User: The target is a BrnT family toxin from Bacillaceae: MFDWDRGNIEHIFQHDISPQEAEEAFYDPDRSIHHAHSGNRKIIGMTEDGRLLAIIYTKREKKIRPITGWDATETERKSYNRKRRQ

The starting binder is a nanobody: QVQLQESGGGLVQPGGSLRLSCAASGDNFRVLIMGWYRQAPGHQRELVAVKYSETLEEYTESVKGRFTISRDNARKMVYLQMNSLKPEDTAVYYCNARVSLRRGGTSTQYDYWGQGTQVTVSS

Modelled complex:
């Protein structure tokens, strides 16, 4: 499912996101998927502890390769909450 | 602040088994990257196993198939099940926790270490 190596593990960890939290965001059934720059994709998804994350990822060999992320912005949170009401 | 306490070390015959435990205290155990390292006299501390998430772990080559890292988030415990022990496994084993914390708008990575537990495999 996920394409982790030392490089992207350490990179996302530098952004205050553990591999566990990144995976939880992808498993959120209410996650949303958006286009990002350079042909990458972005999810907005919630961790088990209620932290809403934006994760930039690509697909490699049909696996999800997380690249970077951040705590969702106010705009991203509003978009996430709006979708859940539908 | 994370504090780590290892236990379960001891003297065992070749081919035997031991289960090491590491009790963690502090916040956010679930998101910590937990690992086991070992150091034999005259050698550098080396990675044995690391657990990055519930689904992702790594092992050093010499212990693959013999050692298993696991964690219990409810009890804030990480374990190392060591089977088919060899004299070459003799070392002090250390529990490690890695965390990234945001302080003052800046993320900083921290490593925390236990005091170690001795494993001796007598030939």
């Amino acid at each position: 499912m996920f394409d982790w190596d030392r490089g992207n593990i350490e990179h996302i960890f530098q952004h205050d996101i553990s591999p566990q939290e990144a995976e939880e965001a992808f498993y959120d059934p209410d996650r949303s998927i958006h286009h990002a720059h350079s042909g990458n994709r972005k999810i907005i998804g919630m961790t088990e502890d209620g932290r809403l994350l934006a994760i930039i990822y690509t697909k490699r060999e049909k696996k999800i390769r997380p690249i970077t992320g951040w705590d969702a912005t106010e705009t991203e949170r509003k978009s996430y909450n709006r979708k859940r009401r539908q | 602040q994370v504090q780590l306490q290892e236990s379960g070390g001891g003297l065992v015959q070749p081919g035997g088994s031991l289960r090491l435990s590491c009790a963690a205290s502090g916040d956010n155990f679930r998101v910590l990257i937990m690992g086991w390292y070992r150091q034999a006299p005259g050698h550098q501390r080396e990675l044995v196993a690391v657990k990055y998430s519930e689904t992702l772990e790594e092992y050093t080559e010499s212990v693959k198939g013999r050692f298993t890292i696991s964690r219990d988030n409810a009890r804030k415990m990480v374990y190392l099940q060591m089977n088919s022990l060899k004299p070459e496994d003799t070392a002090v084993y250390y529990c490690n926790a890695r965390v990234s914390l945001r302080r003052g708008g800046t993320s900083t990575q921290y490593d925390y270490w236990g005091q170690g537990t001795q494993v001796t495999v007598s030939s």

Where do they meet?

Reply: The nanobody covers a largely helical patch of the toxin, where hydrophobic Ile9, Phe13 and Pro19 lie among acids such as Glu10, Glu21 and Glu23. Numbering is sequential along each chain, without an antibody scheme. All structures and outcomes here are computational predictions, untested by experiment.

User: What does Arg30Asp with Arg98Met do to the nanobody?

Reply: It is predicted to impair binding severely. Arg30 in CDR1 forms salt bridges with the toxin's Glu24 and Asp49, while Arg98 in CDR3 pairs with target Glu10 and rests on Phe13. The mutant cannot be placed reliably, plausibly because it loses both positive charges and brings an acid toward acids.

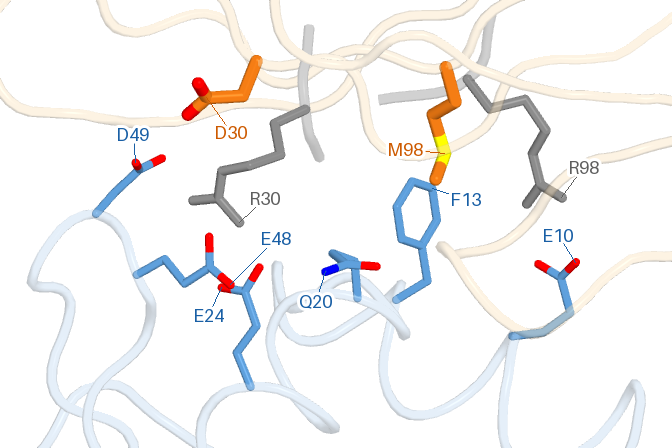
Arg30Asp and Arg98Met overlaid on the earlier pose near target Glu10, Phe13, Glu24 and Asp49, with old side chains gray, new ones orange and target residues blue. Here and below, any dashes link polar atoms that lie close in one sampled model; the text goes by what most predictions agree on, which may be fewer bonds.

User: And Glu54Gln with Leu56Ile, in CDR2?

Reply: Predicted binding is essentially unchanged, so the start remains the reference. Position 54 keeps its backbone hydrogen bond to target Gln20, which needs no particular side chain. Ile56 still meets target Trp4 but loses Ile9.

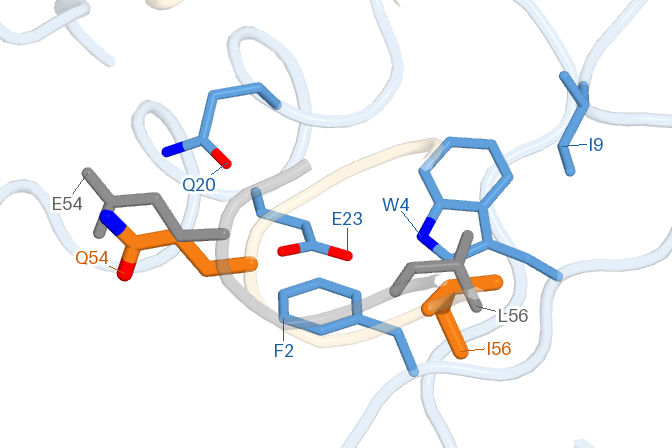
Glu54Gln and Leu56Ile with target Trp4, Ile9 and Gln20.

User: What about Arg102Lys and Gln109Glu, in CDR3?

Reply: They come out level in the prediction and are not kept. Arg102 only grazes target His15 and Asp16, whereas lysine lies against Asp16 and makes a backbone hydrogen bond. Glu109 preserves the contact with target Phe13 but approaches Glu10's like charge, so gain and cost may cancel.

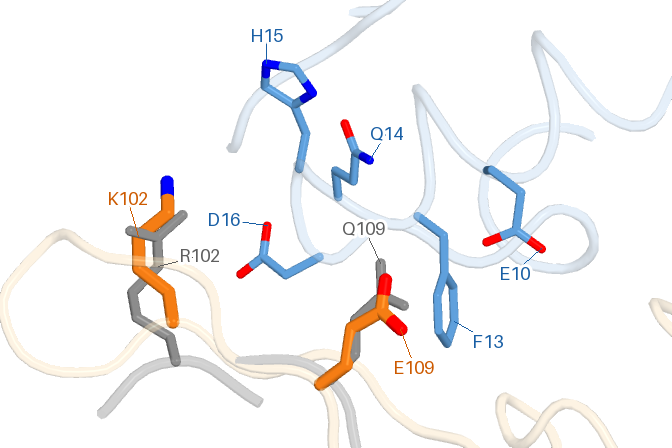
Arg102Lys and Gln109Glu with target Glu10, Phe13, His15 and Asp16.

User: How does Ile33Val in CDR1 fare with Ser107Leu in CDR3?

Reply: This mutant is a better predicted binder and becomes the reference. Smaller Val33 keeps target Phe13 but releases Pro19. Position 107 goes from brushing target Gln14, His15 and Asp16 to brushing Asp49 and Arg51. The nanobody shifts, its Leu32 reaching target Glu21, Tyr52 reaching Phe13 and Arg30 pairing with Glu48, while CDR2 loses hydrogen bonds to Gln20 and Glu23. This reseating may explain the gain, which neither replacement can claim alone.

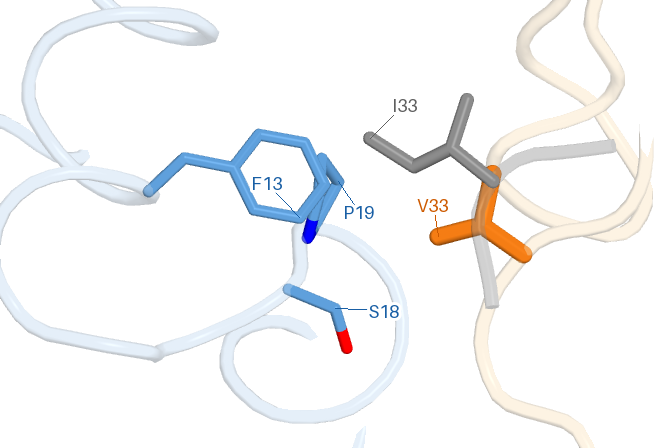
Ile33Val with target Phe13, Ser18 and Pro19.

User: What follows from Ser53Ala and Leu56Gly, in CDR2?

Reply: The mutant falls far behind in the prediction. Leu56 covers target Trp4, Ile9 and Pro19, while glycine holds no lasting contact. The pose changes, taking position 53 from target Gln20 to Trp4. Losing leucine's hydrophobic bulk is a plausible cause, though not isolated.

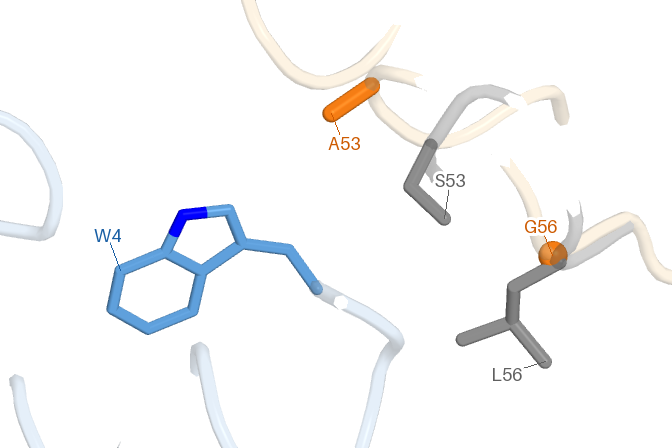
Ser53Ala and Leu56Gly near target Trp4, with the old binder overlaid on the new pose.

User: And Arg102Leu alone?

Reply: It is predicted to diminish binding sharply. In the current reference, Arg102 donates a hydrogen bond to the backbone of target Asp49. Leucine's side chain cannot, and no convincing pose emerges, suggesting that this position needs a polar donor or positive charge.

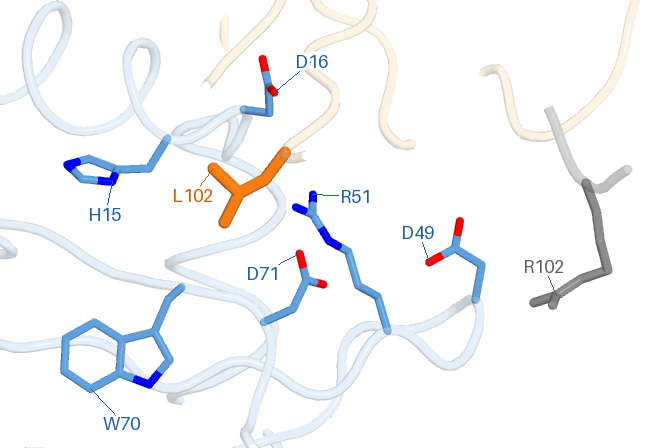
Arg102Leu overlaid on the earlier pose near target Asp16, Asp49 and Arg51.

User: What about Ser100Asn with Arg102Pro, both in CDR3?

Reply: This is a much poorer predicted binder. Both positions lose their hydrogen bonds to target Asp49. Asn100 leans on target Asp16 instead, and Pro102 finds no stable partner. The pose slides, undoing the contacts that binder Leu32 and Tyr52 had gained. Proline may also constrain the loop.

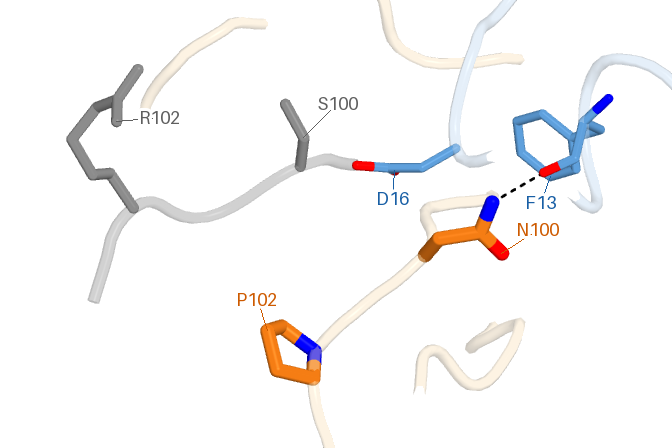
Ser100Asn and Arg102Pro near target Phe13 and Asp16, with the old binder overlaid on the new pose.

User: What does Glu54Ile do in CDR2?

Reply: It is predicted to improve binding and joins Val33 and Leu107 in a new reference. Glu54 has no persistent contact, whereas Ile54 restores the backbone hydrogen bond to target Gln20. The pose shifts, and binder Arg30 trades target Glu24, Glu48 and Asp49 for salt bridges with Asp16 and Glu21. Removing an acid near an acidic surface may help, but glutamine here, tested alongside Leu56Ile, brought no gain, so shape may matter too.

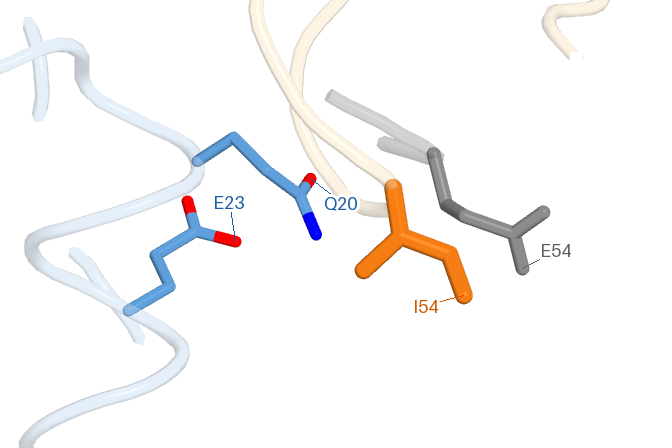
Glu54Ile with target Gln20 and Glu23.

User: How about Ser100Thr?

Reply: It is predicted to impair binding greatly. Ser100 now hydrogen-bonds to target Asp16, and threonine keeps that bond while adding packing. The contacts do not explain the loss, though the extra methyl group might crowd the loop.

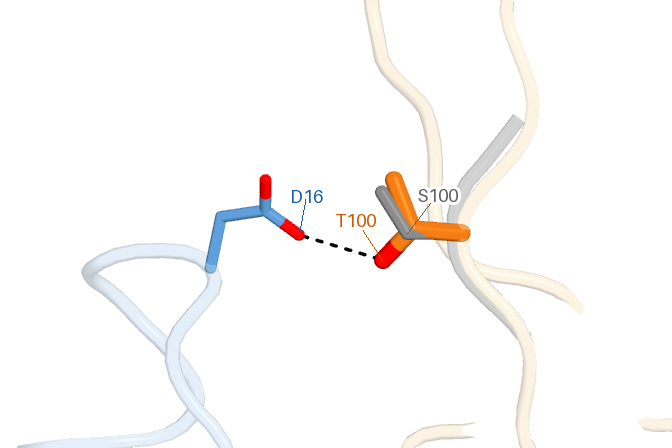
Ser100Thr with target Asp16.

User: And Gln109Arg?

Reply: It comes out far behind in the prediction. Gln109's hydrogen bond to the backbone of target Phe13 gives way to salt bridges with Asp16 and Glu21, close to the toxin's positive Arg51. Binder Arg30 loses those same acids and returns to Glu24 and Asp49. The new arginine seems to compete with it for partners.

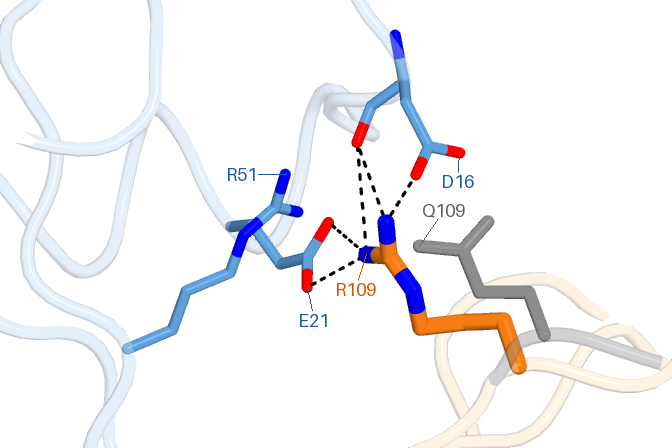
Gln109Arg near target Asp16, Glu21 and Arg51, with the old binder overlaid on the new pose.

User: What happens with Tyr52Thr in CDR2 and Ser100Tyr?

Reply: Predicted binding is greatly diminished. Tyr52 spans target Ile9, Phe13 and Pro19, and its backbone bonds to that of Gln20. Threonine is probably too short for that patch, and tyrosine may be too large for Ser100's place beside target Asp16. The mutant has no dependable pose to separate these effects.

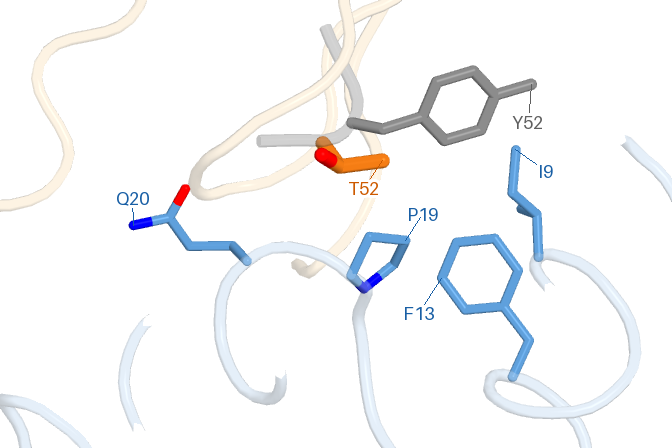
Tyr52Thr overlaid on the earlier pose near target Ile9, Phe13, Pro19 and Gln20.

User: And Leu32Pro in CDR1 with Ser100Leu?

Reply: They make a far poorer predicted binder. Leu32 sits against target Phe13 and Ser18, and proline could distort its loop. Leucine at 100 lacks the hydroxyl that bonds to target Asp16. Either might explain why no trustworthy pose appears.

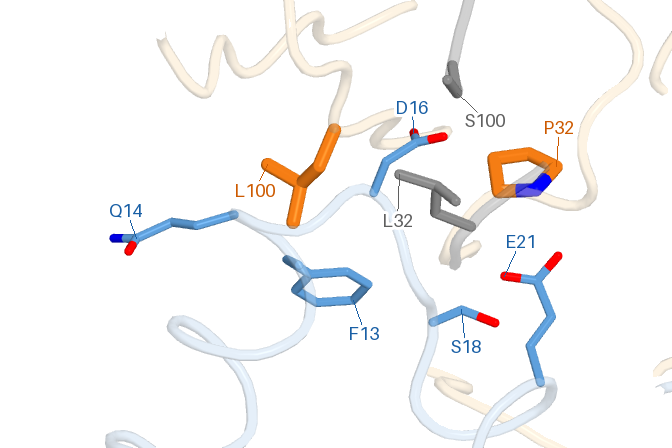
Leu32Pro and Ser100Leu overlaid on the earlier pose near target Phe13, Asp16 and Ser18.

User: What of Leu32Tyr with Ser53Tyr?

Reply: The pair is predicted to impair binding heavily. Ser53 nestles against target Pro19 and Gln20 and hydrogen-bonds to Glu23, while Leu32 already meets Phe13. The mutant's placement is uncertain, perhaps because these spaces cannot take aromatic rings.

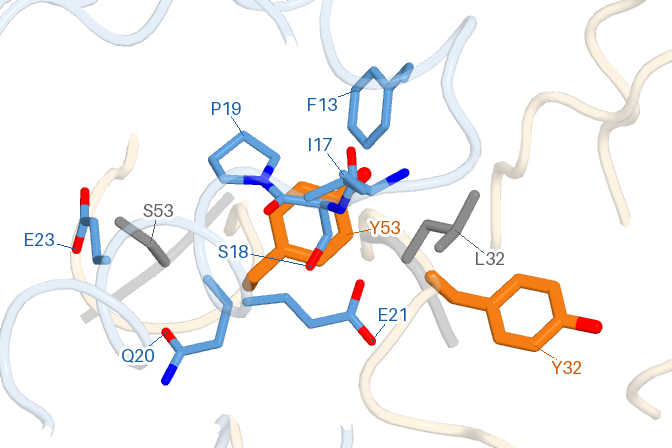
Leu32Tyr and Ser53Tyr overlaid on the earlier pose near target Phe13, Pro19, Gln20 and Glu23.

User: How do Tyr52Ile and Thr55Arg fare in CDR2?

Reply: They land far behind in the prediction. Ile52 retains target Ile9 and Pro19 but loses Phe13 and the backbone bond to Gln20. Thr55 hydrogen-bonds to target Glu23, whereas arginine merely skims Glu23 and Tyr27, despite its complementary charge. New contacts from binder Ile54 apparently do not compensate.

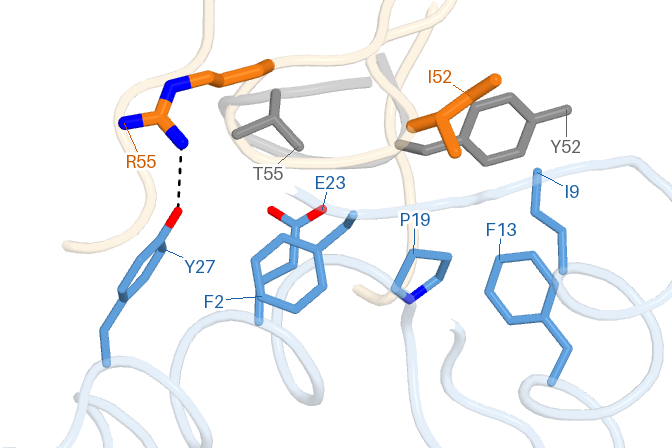
Tyr52Ile and Thr55Arg with target Ile9, Phe13, Pro19, Glu23 and Tyr27.

User: What about Arg30Ser with Ser100Phe?

Reply: This mutant is a poorer predicted binder. Position 30 exchanges its salt bridges for hydrogen bonds to target Ser18, Glu24 and Asp49. Position 100 gives up its bond to target Asp16 to rest on Phe13, which binder Leu32 leaves as the pose shifts. The new contacts seem worth less than the old.

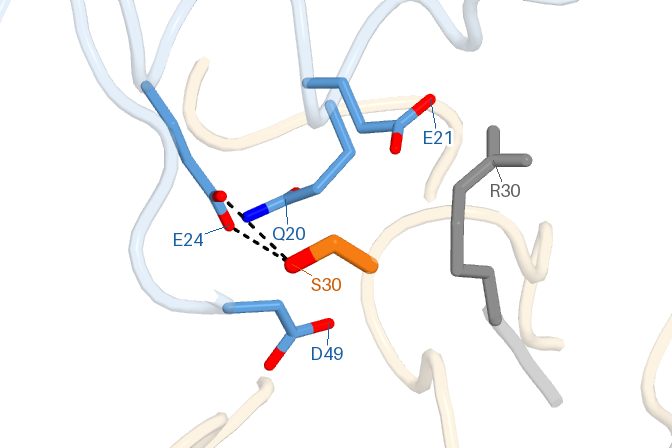
Arg30Ser near target Glu21, Glu24 and Asp49, with the old binder overlaid on the new pose.

User: And Arg30Lys with Tyr52Val?

Reply: They are predicted to diminish binding. Lys30 preserves the salt bridges to target Asp16 and Glu21, but Val52 keeps only Pro19, and binder Leu56 loses target Ile9. Thinner hydrophobic packing is the likelier cause, although the replacements are not separated.

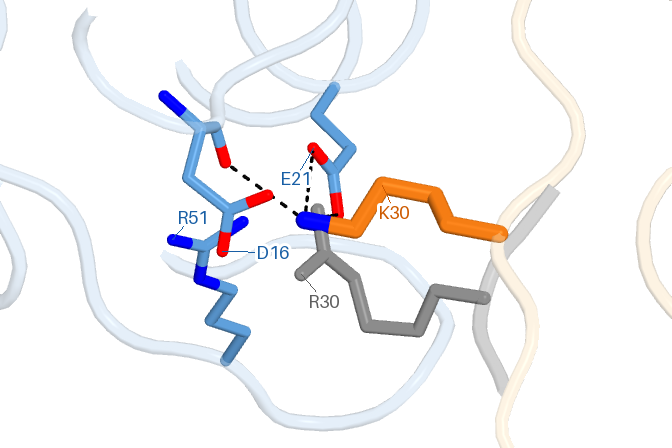
Arg30Lys with target Asp16, Glu21 and Arg51.

User: What does Arg98Val do?

Reply: It comes out behind in the prediction. Arg98's salt bridge to target Glu10 disappears, and short, uncharged valine makes no consistent contact, suggesting that this charge pair contributes.

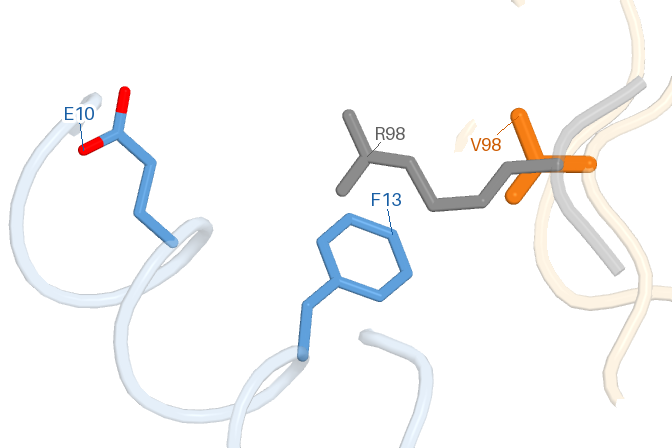
Arg98Val with target Glu10 and Phe13.

User: Which design is best overall, and what does this target want?

Reply: The best carries Ile33Val, Glu54Ile and Ser107Leu. It is a far better predicted binder than the start, with moderate confidence in its interface: QVQLQESGGGLVQPGGSLRLSCAASGDNFRVLVMGWYRQAPGHQRELVAVKYSITLEEYTESVKGRFTISRDNARKMVYLQMNSLKPEDTAVYYCNARVSLRRGGTLTQYDYWGQGTQVTVSS

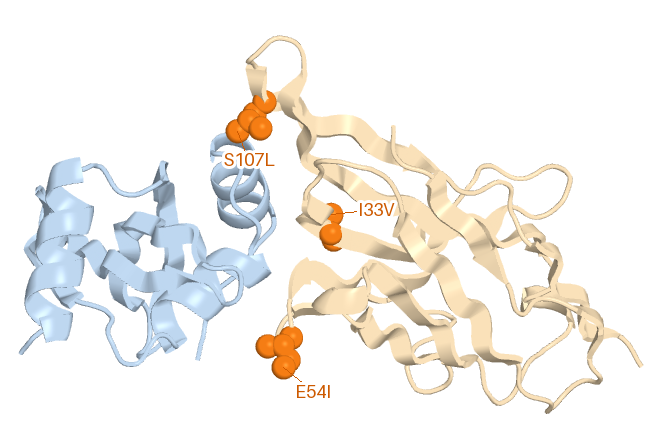
The final complex, with the target pale blue, the binder pale orange and side chains differing from the start as orange spheres.

The predictions favor hydrophobic cover over the toxin's Trp4, Ile9, Phe13 and Pro19, supplied by the binder's large aromatic Tyr52 and aliphatic Leu32, Val33 and Leu56. Around it they favor positive binder side chains, at 30 for target Asp16 and Glu21 and at 98 for Glu10. Small hydroxyl side chains suit the remaining acids, with binder Ser53 and Thr55 at target Glu23 and Ser100 at Asp16. Binder Gln109 and Ile54 add backbone-mediated bonds to target Phe13 and Gln20, and Arg102 is worth retaining.

The predictions argue against shrinking binder position 52, stripping the side chain from 56 or enlarging 32 and 53, though these changes come only in pairs. Single replacements warn against threonine at 100, uncharged aliphatic residues at 98 and 102, and an arginine at 109 that competes for acids already paired.